Our target is the bacterial small ribosomal subunit protein bS6: MRPYELMVLIHPDTEEVKAQVDEISEVIKGLGGEFLKADIWGKRRLAYPVNKQIEGYYALLDFNLEPSKVSEIDRLLKLRDRVLRHLIVRLDEE

We start from this nanobody, numbered sequentially along its chain: QVQLVESGGGLVQVGGSLRLSCVVSGSRSVLSSIGWYRQAPGKRREMVADILIFGSTNYAGSVKGRFTISRDNAKKTSYLQMNNVKPEDTGVYYCRLRSSRDYWGQGTQVTVSS

Folding the sequences together gives this model.
């Protein structure tokens, strides 16, 4: 397994941002990943509209996962209505 | 591992300008969120500006309109443009790579002379 971070931008009208983050952590675990922590940074104004939104919640998730499973996380996150954007970054050097 | 190195600090006259740079090395393929912080002697470290991965920016009220944060992902570099500097801007400026593993530079001294 390798260390990753996931930054997500969550729809600003979301009532329970933590619940959305918890559901994403379950997606990671379901792929055999090791979820470590999440840090909800709060709502921020966007430099340009994303899916007609001018703001959103930033959240950072820290996890370990097999590199072969990263594309599946990417695909599953695109299906989530409340996730406006995401980016997965590998933390170690190769 | 990941290292952050600030540069561009020095002596600047009140009302002048200075540009700080933060180069991130040994890092990932993508820069994440970058922040600039400052600390005057005997004071706590305070946020000056940040620029998040999806482009959101935020500024401390004391620098809004005078300072501009930017980033160049190809160079893995963040810039802090400091215009119309004031004596209160004197301090050590640190960059921070805000990720699941918090990284800080060693800082660069900015001294505003009156």
């Amino acid at each position: 397994m390798r260390p990753y971070e996931l930054m997500v931008l969550i729809h600003p009208d979301t009532e329970e941002v933590k619940a959305q983050v918890d559901e994403i952590s379950e997606v990671i675990k379901g792929l055999g990943g090791e979820f470590l922590k999440a840090d909800i940074w709060g709502k921020r104004r966007l430099a340009y509209p994303v899916n007609k939104q001018i703001e959103g919640y930033y959240a950072l998730l820290d996890f370990n996962l097999e590199p072969s499973k990263v594309s599946e996380i990417d695909r599953l996150l695109k299906l989530r209505d409340r996730v406006l954007r995401h980016l997965i970054v590998r933390l170690d050097e190769e | 591992q990941v290292q952050l190195v600030e540069s561009g600090g020095g002596l600047v006259q009140v009302g002048g300008s200075l540009r700080l740079s933060c180069v991130v090395s040994g890092s990932r393929s993508v820069l994440s969120s970058i922040g600039w912080y400052r600390q005057a002697p005997g004071k706590r470290r305070e946020m000056v500006a940040d620029i998040l991965i999806f482009g959101s920016t935020n500024y401390a009220g004391s620098v809004k309109g005078r300072f501009t944060i930017s980033r160049d992902n190809a160079k893995k570099t963040s810039y802090l443009q400091m215009n119309n500097v004031k004596p209160e801007d004197t301090g050590v400026y640190y960059c921070r790579l805000r990720s699941s593993r918090d990284y800080w530079g060693q800082g660069t001294q900015v001294t505003v002379s009156s």

Every structure and binding outcome here is a computed prediction, not a measurement.

## Position 27

We begin with asparagine in place of Ser27, a binder CDR1 residue that only grazes the target's Glu93. This mutant is predicted to associate more readily than the starting nanobody, so it becomes the parent sequence for further mutations. Asn27 rests against target Glu93 and Glu94 and hydrogen-bonds to the Glu94 backbone, probably thanks to its longer reach.

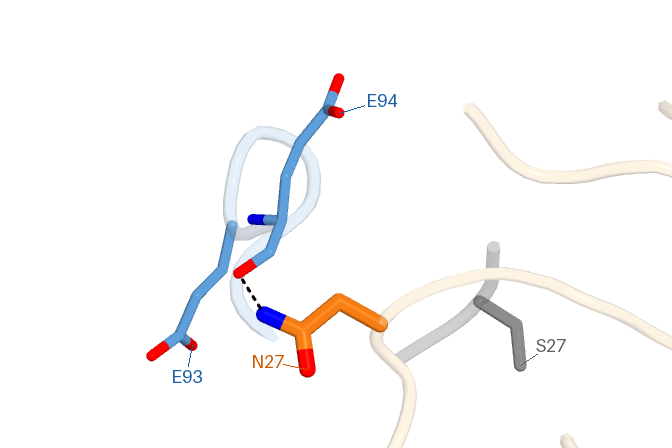
Asparagine (orange) in place of Ser27 (gray, overlaid on the new pose), beside target Glu93 and Glu94 (blue). Here and below, any dashes link polar atoms that lie close in one sampled model; the text goes by what most predictions agree on, which may be fewer bonds.

## Positions 33 and 101

Now take phenylalanine in place of Ser33 and methionine in place of Arg101. The old residues touch target Trp41 and Leu91, respectively. With these mutations, predicted binding appears diminished, and we keep the parent sequence. Phe33 still meets Trp41, but Met101 finds no steady partner, and binder Ser100 loses contacts with target Glu5 and Asp62. Those losses may outweigh a new hydrogen bond from binder Ser32 to Glu5.

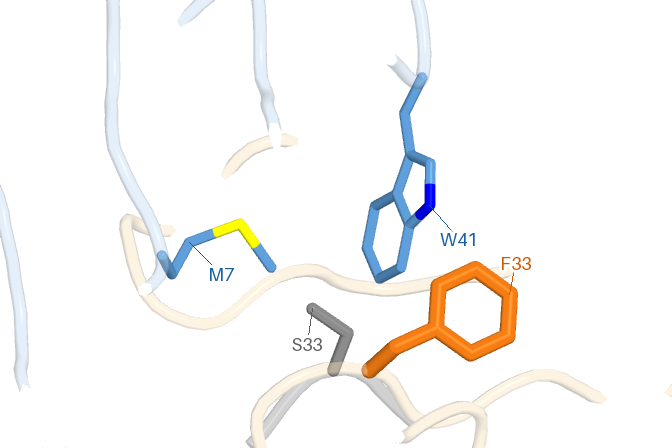
Phenylalanine in place of Ser33, with target Met7 and Trp41.

## Positions 53 and 100

Next come tyrosine in place of Ile53, which touches target Met7 and Leu87, and glutamate in place of Ser100, which contacts target Glu5 and Asp62. We would expect this mutant to bind far more weakly than the parent sequence. Tyr53 loses Met7, and Glu100 brings a negative charge close to Glu5, where repulsion is likely.

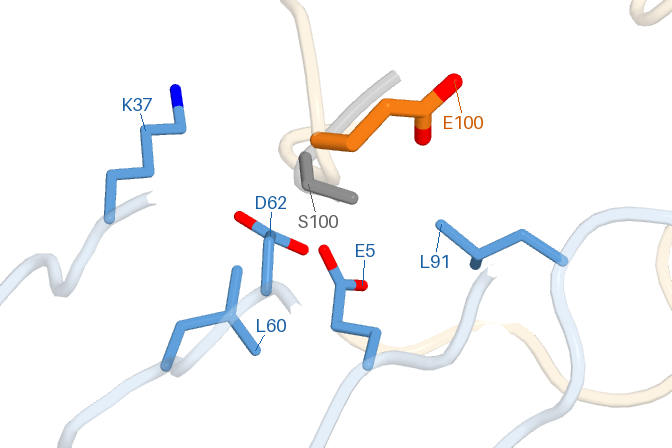
Glutamate in place of Ser100, with target Glu5, Lys37 and Asp62.

## Positions 56 and 58

Consider tyrosine in place of both Ser56 and Asn58 in CDR2. Ser56 hydrogen-bonds to the target's Tyr58 and Arg45 backbone, while Asn58 skims target Arg44. This binder is predicted to underperform the parent sequence badly. No reliable pose emerges, so crowding by the two rings is only a guess.

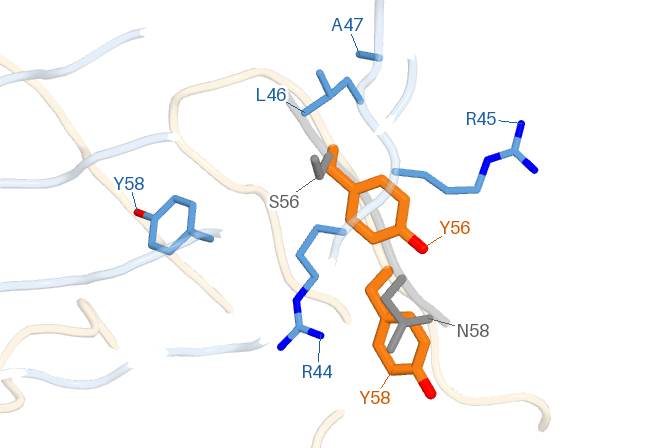
Tyrosines in place of Ser56 and Asn58, with target Arg44, Arg45 and Tyr58.

## Positions 32 and 54

Here we have leucine in place of Ser32, which brushes target Glu5, and tryptophan in place of Phe54, which sits among target Met7, Leu9, Tyr58 and Arg85 through Leu87. In the model, this mutant associates more readily than the parent sequence, and both mutations carry forward. Leu32 lies against Glu5 and Met7, while Trp54 occupies much the same patch as before. Both plausibly bury more nonpolar surface.

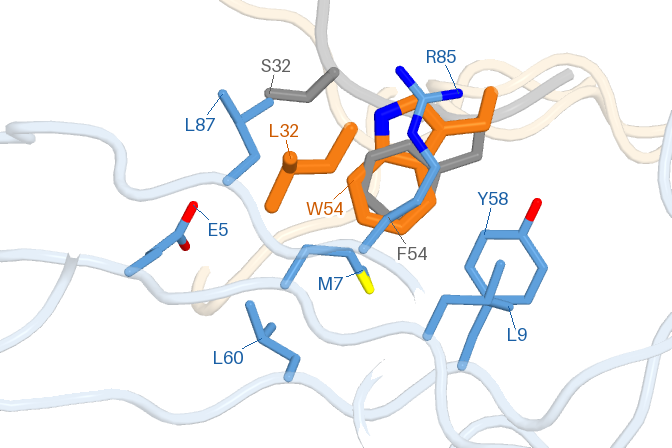
Leucine and tryptophan in place of Ser32 and Phe54, with target Glu5, Met7 and Tyr58.

## Positions 54 and 98

What about glutamine in place of that Trp54, with glutamate in place of Arg98? The arginine, in CDR3, forms a salt bridge with target Asp39 and leans on target Trp41. Predicted binding appears greatly diminished, and the model cannot place the binder with confidence. Losing the ring and facing Asp39 with a like charge could each hurt.

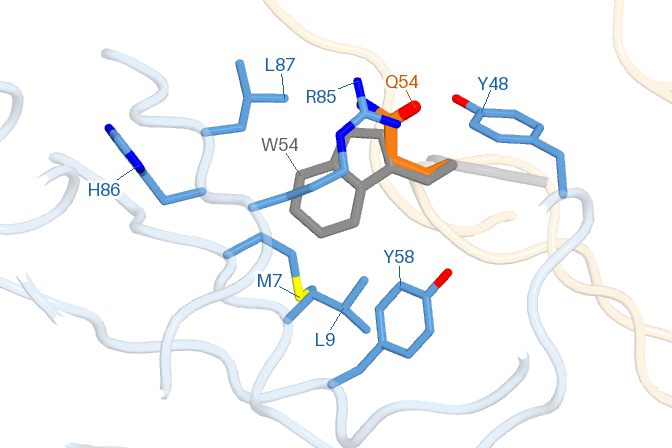
Glutamine in place of Trp54, overlaid on the earlier pose, with target Met7, Tyr58 and Arg85.

## Position 50

Now a single mutation: glutamine in place of Asp50, the CDR2 salt-bridge partner of target Arg44. We would expect weaker binding than with the parent sequence. Gln50 makes no lasting contact, suggesting that a neutral amide cannot stand in for the charge.

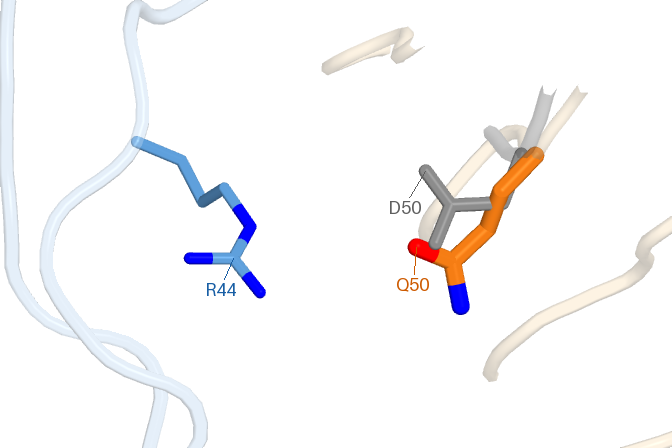
Glutamine in place of Asp50, with target Arg44.

## Positions 56 and 99

Next is aspartate in place of Ser56, with glycine in place of Ser99. The first serine hydrogen-bonds to target Arg45 and Tyr58, the second to target Glu5. This binder is predicted to outbind the parent sequence, and replaces it. Asp56 keeps the Tyr58 bond, touches target Leu46 and Ala47, and adds a second salt bridge to target Arg44. Gly99 makes little contact, so the bridge is the likelier explanation, though the mutations arrive together.

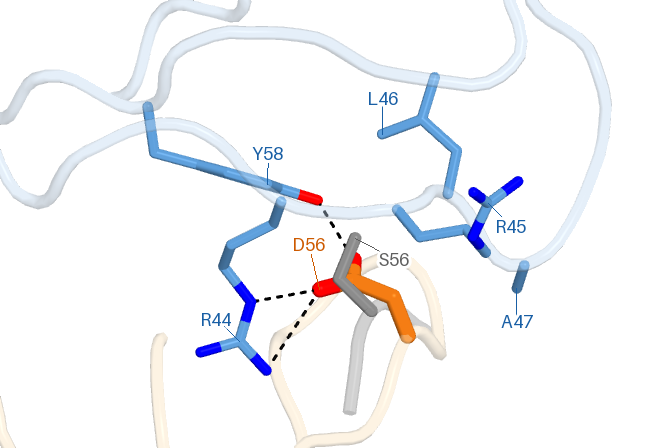
Aspartate in place of Ser56, with target Arg44, Leu46, Ala47 and Tyr58.

## Tyrosine at 54

Take tyrosine in place of Trp54, which now contacts target Met7, Tyr58, Arg85, His86 and Leu87. The mutant is predicted to associate less readily than the parent sequence. Tyr54 loses Tyr58 and His86, and binder Asp56 loses its salt bridge. The smaller ring probably fills this patch less well.

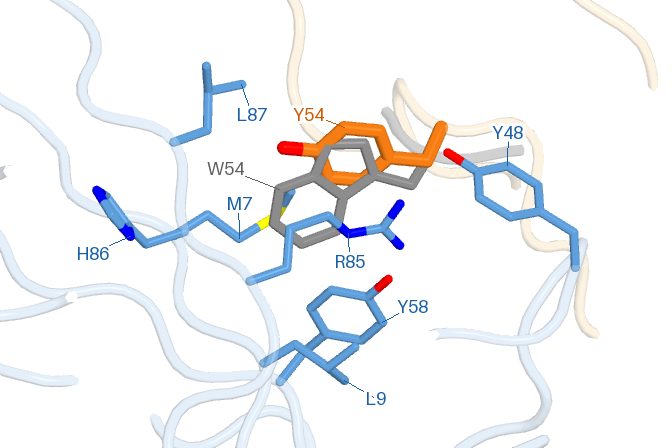
Tyrosine in place of Trp54, with target Met7, Tyr58 and His86.

## Phenylalanine at 54

Phenylalanine in place of Trp54 returns the original residue to that same patch. With it, modelled binding appears diminished. Contact with target His86 disappears, as does the binder's Asp56 bridge. This isolates a benefit of tryptophan, apparently from its larger ring system.

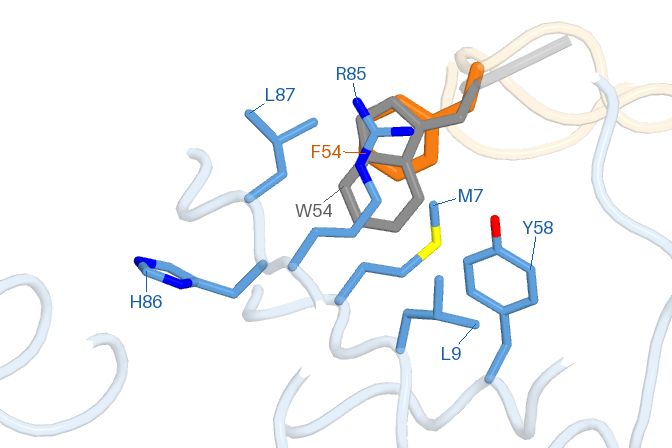
Phenylalanine in place of Trp54, with target Met7, Tyr58 and His86.

## Positions 56 and 100

Now we add one carbon twice: glutamate in place of Asp56, partner of target Arg44, and threonine in place of Ser100, which contacts target Glu5, Lys37 and Asp62. We would expect far weaker binding than with the parent sequence. Thr100 keeps those contacts, but Glu56 loses the salt bridge. Side-chain length may matter alongside charge, although threonine could share the blame.

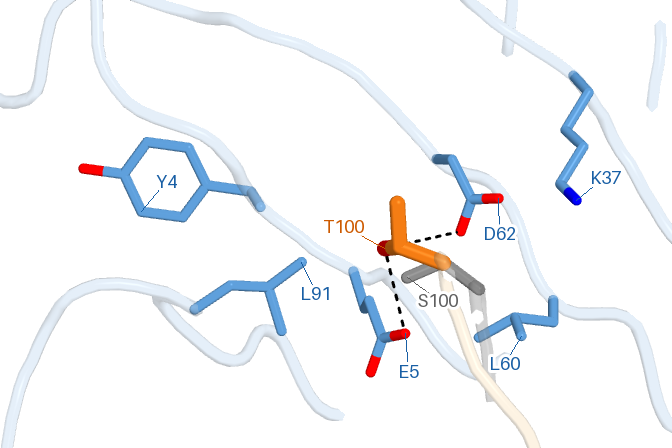
Threonine in place of Ser100, with target Glu5, Lys37 and Asp62.

## Positions 27 and 33

This mutant has lysine in place of Asn27, which hydrogen-bonds to the target backbone at Glu93 and Glu94, and methionine in place of Ser33, which touches target Trp41. It is predicted to underperform the parent sequence. Met33 retains Trp41, but Lys27 merely rests on Glu94, and the binder's Asp56 bridge breaks. The lost polar contacts may explain the decline.

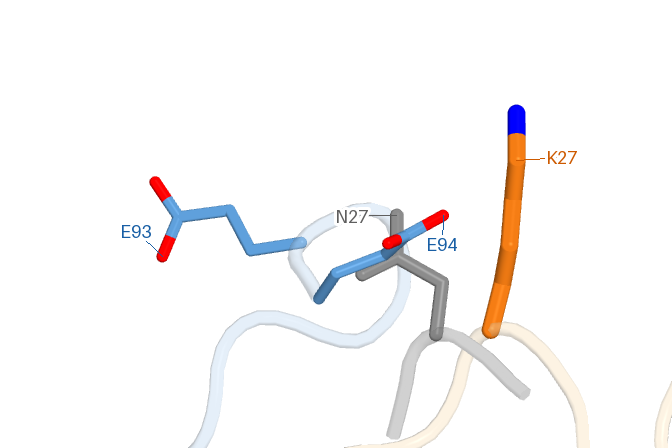
Lysine in place of Asn27, with target Glu93 and Glu94.

## Positions 56 and 99 again

Consider proline in place of Asp56, which pairs with target Arg44, and asparagine in place of Gly99, which grazes target Glu5, Trp41 and Leu60. The modelled mutant associates less readily than the parent sequence. Asn99 gains a hydrogen bond to Glu5, but Pro56 offers neither the salt bridge nor the hydrogen bond to target Tyr58, probably the greater loss.

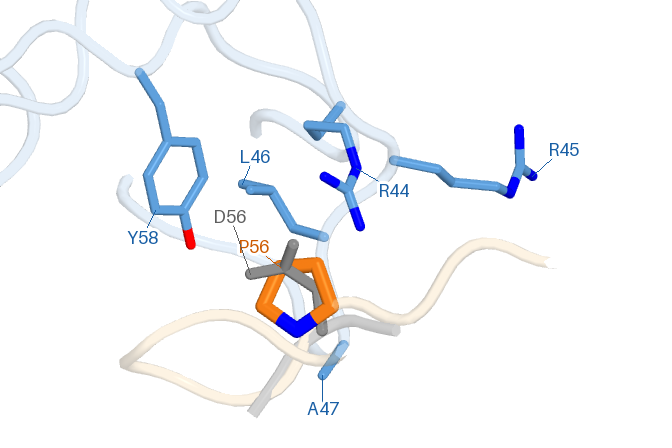
Proline in place of Asp56, with target Arg44, Leu46 and Tyr58.

## Position 32

Next is tyrosine in place of Leu32, which lies against target Glu5 and Met7. Predicted binding appears unaffected, so leucine stays. Tyr32 adds a hydrogen bond to Glu5 and reaches target Trp41, Leu60 and Val89, but binder Leu52, Trp54 and Ser100 each give up a contact. Gains and losses may cancel.

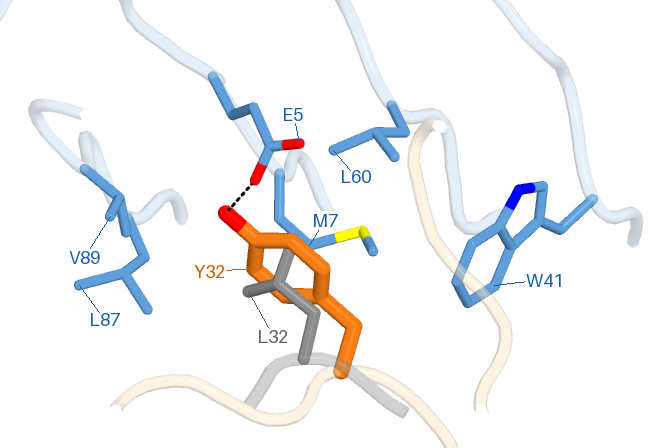
Tyrosine in place of Leu32, with target Glu5, Met7, Trp41 and Val89.

## Positions 32 and 56

Now put serine in place of both Leu32, which touches target Glu5 and Met7, and Asp56, which bridges to target Arg44. We would expect this double reversion to bind far more weakly than the parent sequence. Ser32 hardly reaches its neighbours, and Ser56 regains its original hydrogen bonds without the bridge. At least one of the replaced residues seems to matter greatly.

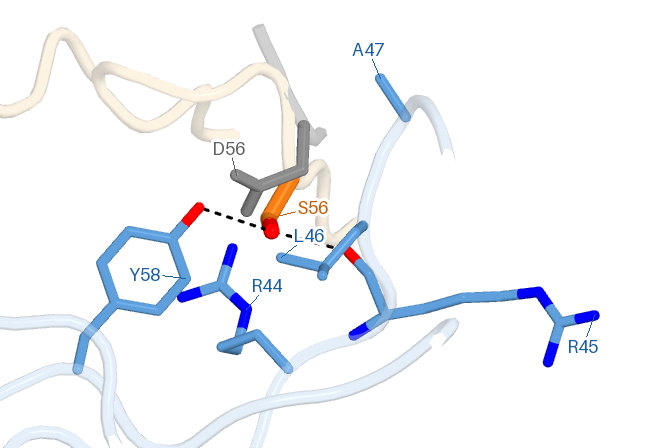
Serine in place of Asp56, with target Arg44, Arg45 and Tyr58.

## Positions 50 and 100

Here are serine in place of Asp50, the other partner of target Arg44, and histidine in place of Ser100, which hydrogen-bonds to target Glu5 and Lys37. This binder is predicted to fall far short of the parent sequence. Ser50 hydrogen-bonds to Arg44, but both salt bridges there vanish, and His100 loses Glu5. Either site could account for the drop.

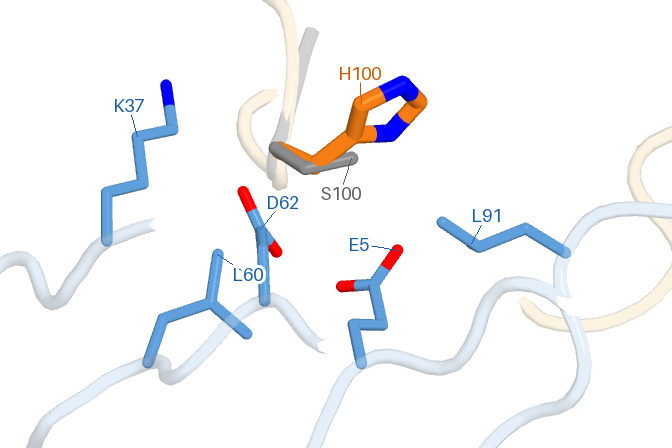
Histidine in place of Ser100, with target Glu5, Lys37 and Asp62.

## Positions 27 and 55

Take aspartate in place of Asn27, which holds target Glu93 and Glu94, and serine in place of Gly55, which skims target Ala47. The mutant is predicted to associate about as readily as the parent sequence, which we keep. Ser55 stays peripheral, and Asp27 loses the backbone hydrogen bonds. The contacts do not explain why this costs so little.

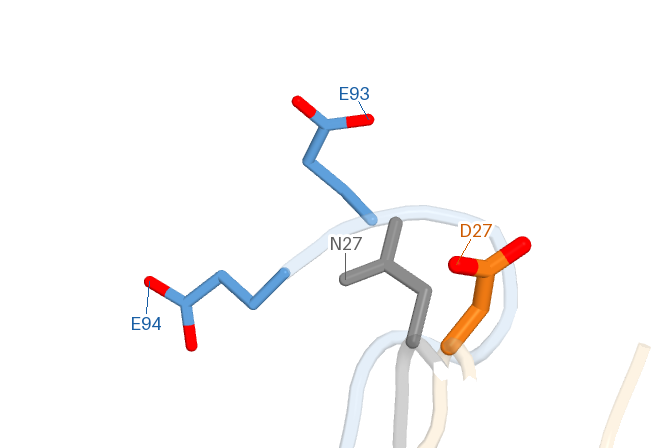
Aspartate in place of Asn27, with target Glu93 and Glu94.

## What bS6 wants from a binder

The best design carries Asn27, Leu32, Trp54, Asp56 and Gly99, and is predicted to bind far better than our starting nanobody, with a confidently modelled interface: QVQLVESGGGLVQVGGSLRLSCVVSGNRSVLLSIGWYRQAPGKRREMVADILIWGDTNYAGSVKGRFTISRDNAKKTSYLQMNNVKPEDTGVYYCRLRGSRDYWGQGTQVTVSS

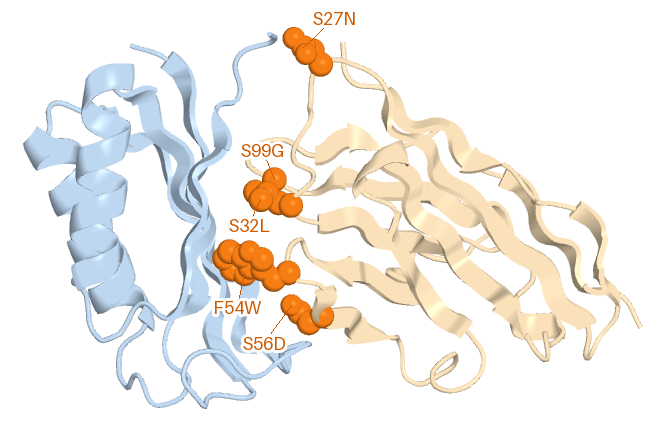
The final complex, with the target pale blue, the binder pale orange and the mutated side chains as orange spheres.

The predictions favor large nonpolar side chains around target Met7: tryptophan at binder position 54, and leucine or tyrosine at 32. Nearby, they favor complementary charges, with binder Asp50 and Asp56 sharing target Arg44, and binder Arg98 facing target Asp39. Binder Ser33 and Leu52 cover target Trp41, while asparagine at 27 improves on serine at the target's tail.

They disfavor a smaller ring at 54 and a neutral residue at 50. Every mutant that replaces binder Asp56 or Arg98, or enlarges Ser33 or Ser100, also fares worse, though always alongside a second mutation. With that caveat, the predictions favor keeping those charges, and a small hydrogen-bonding serine at 100 beside the target's acidic Glu5 and Asp62.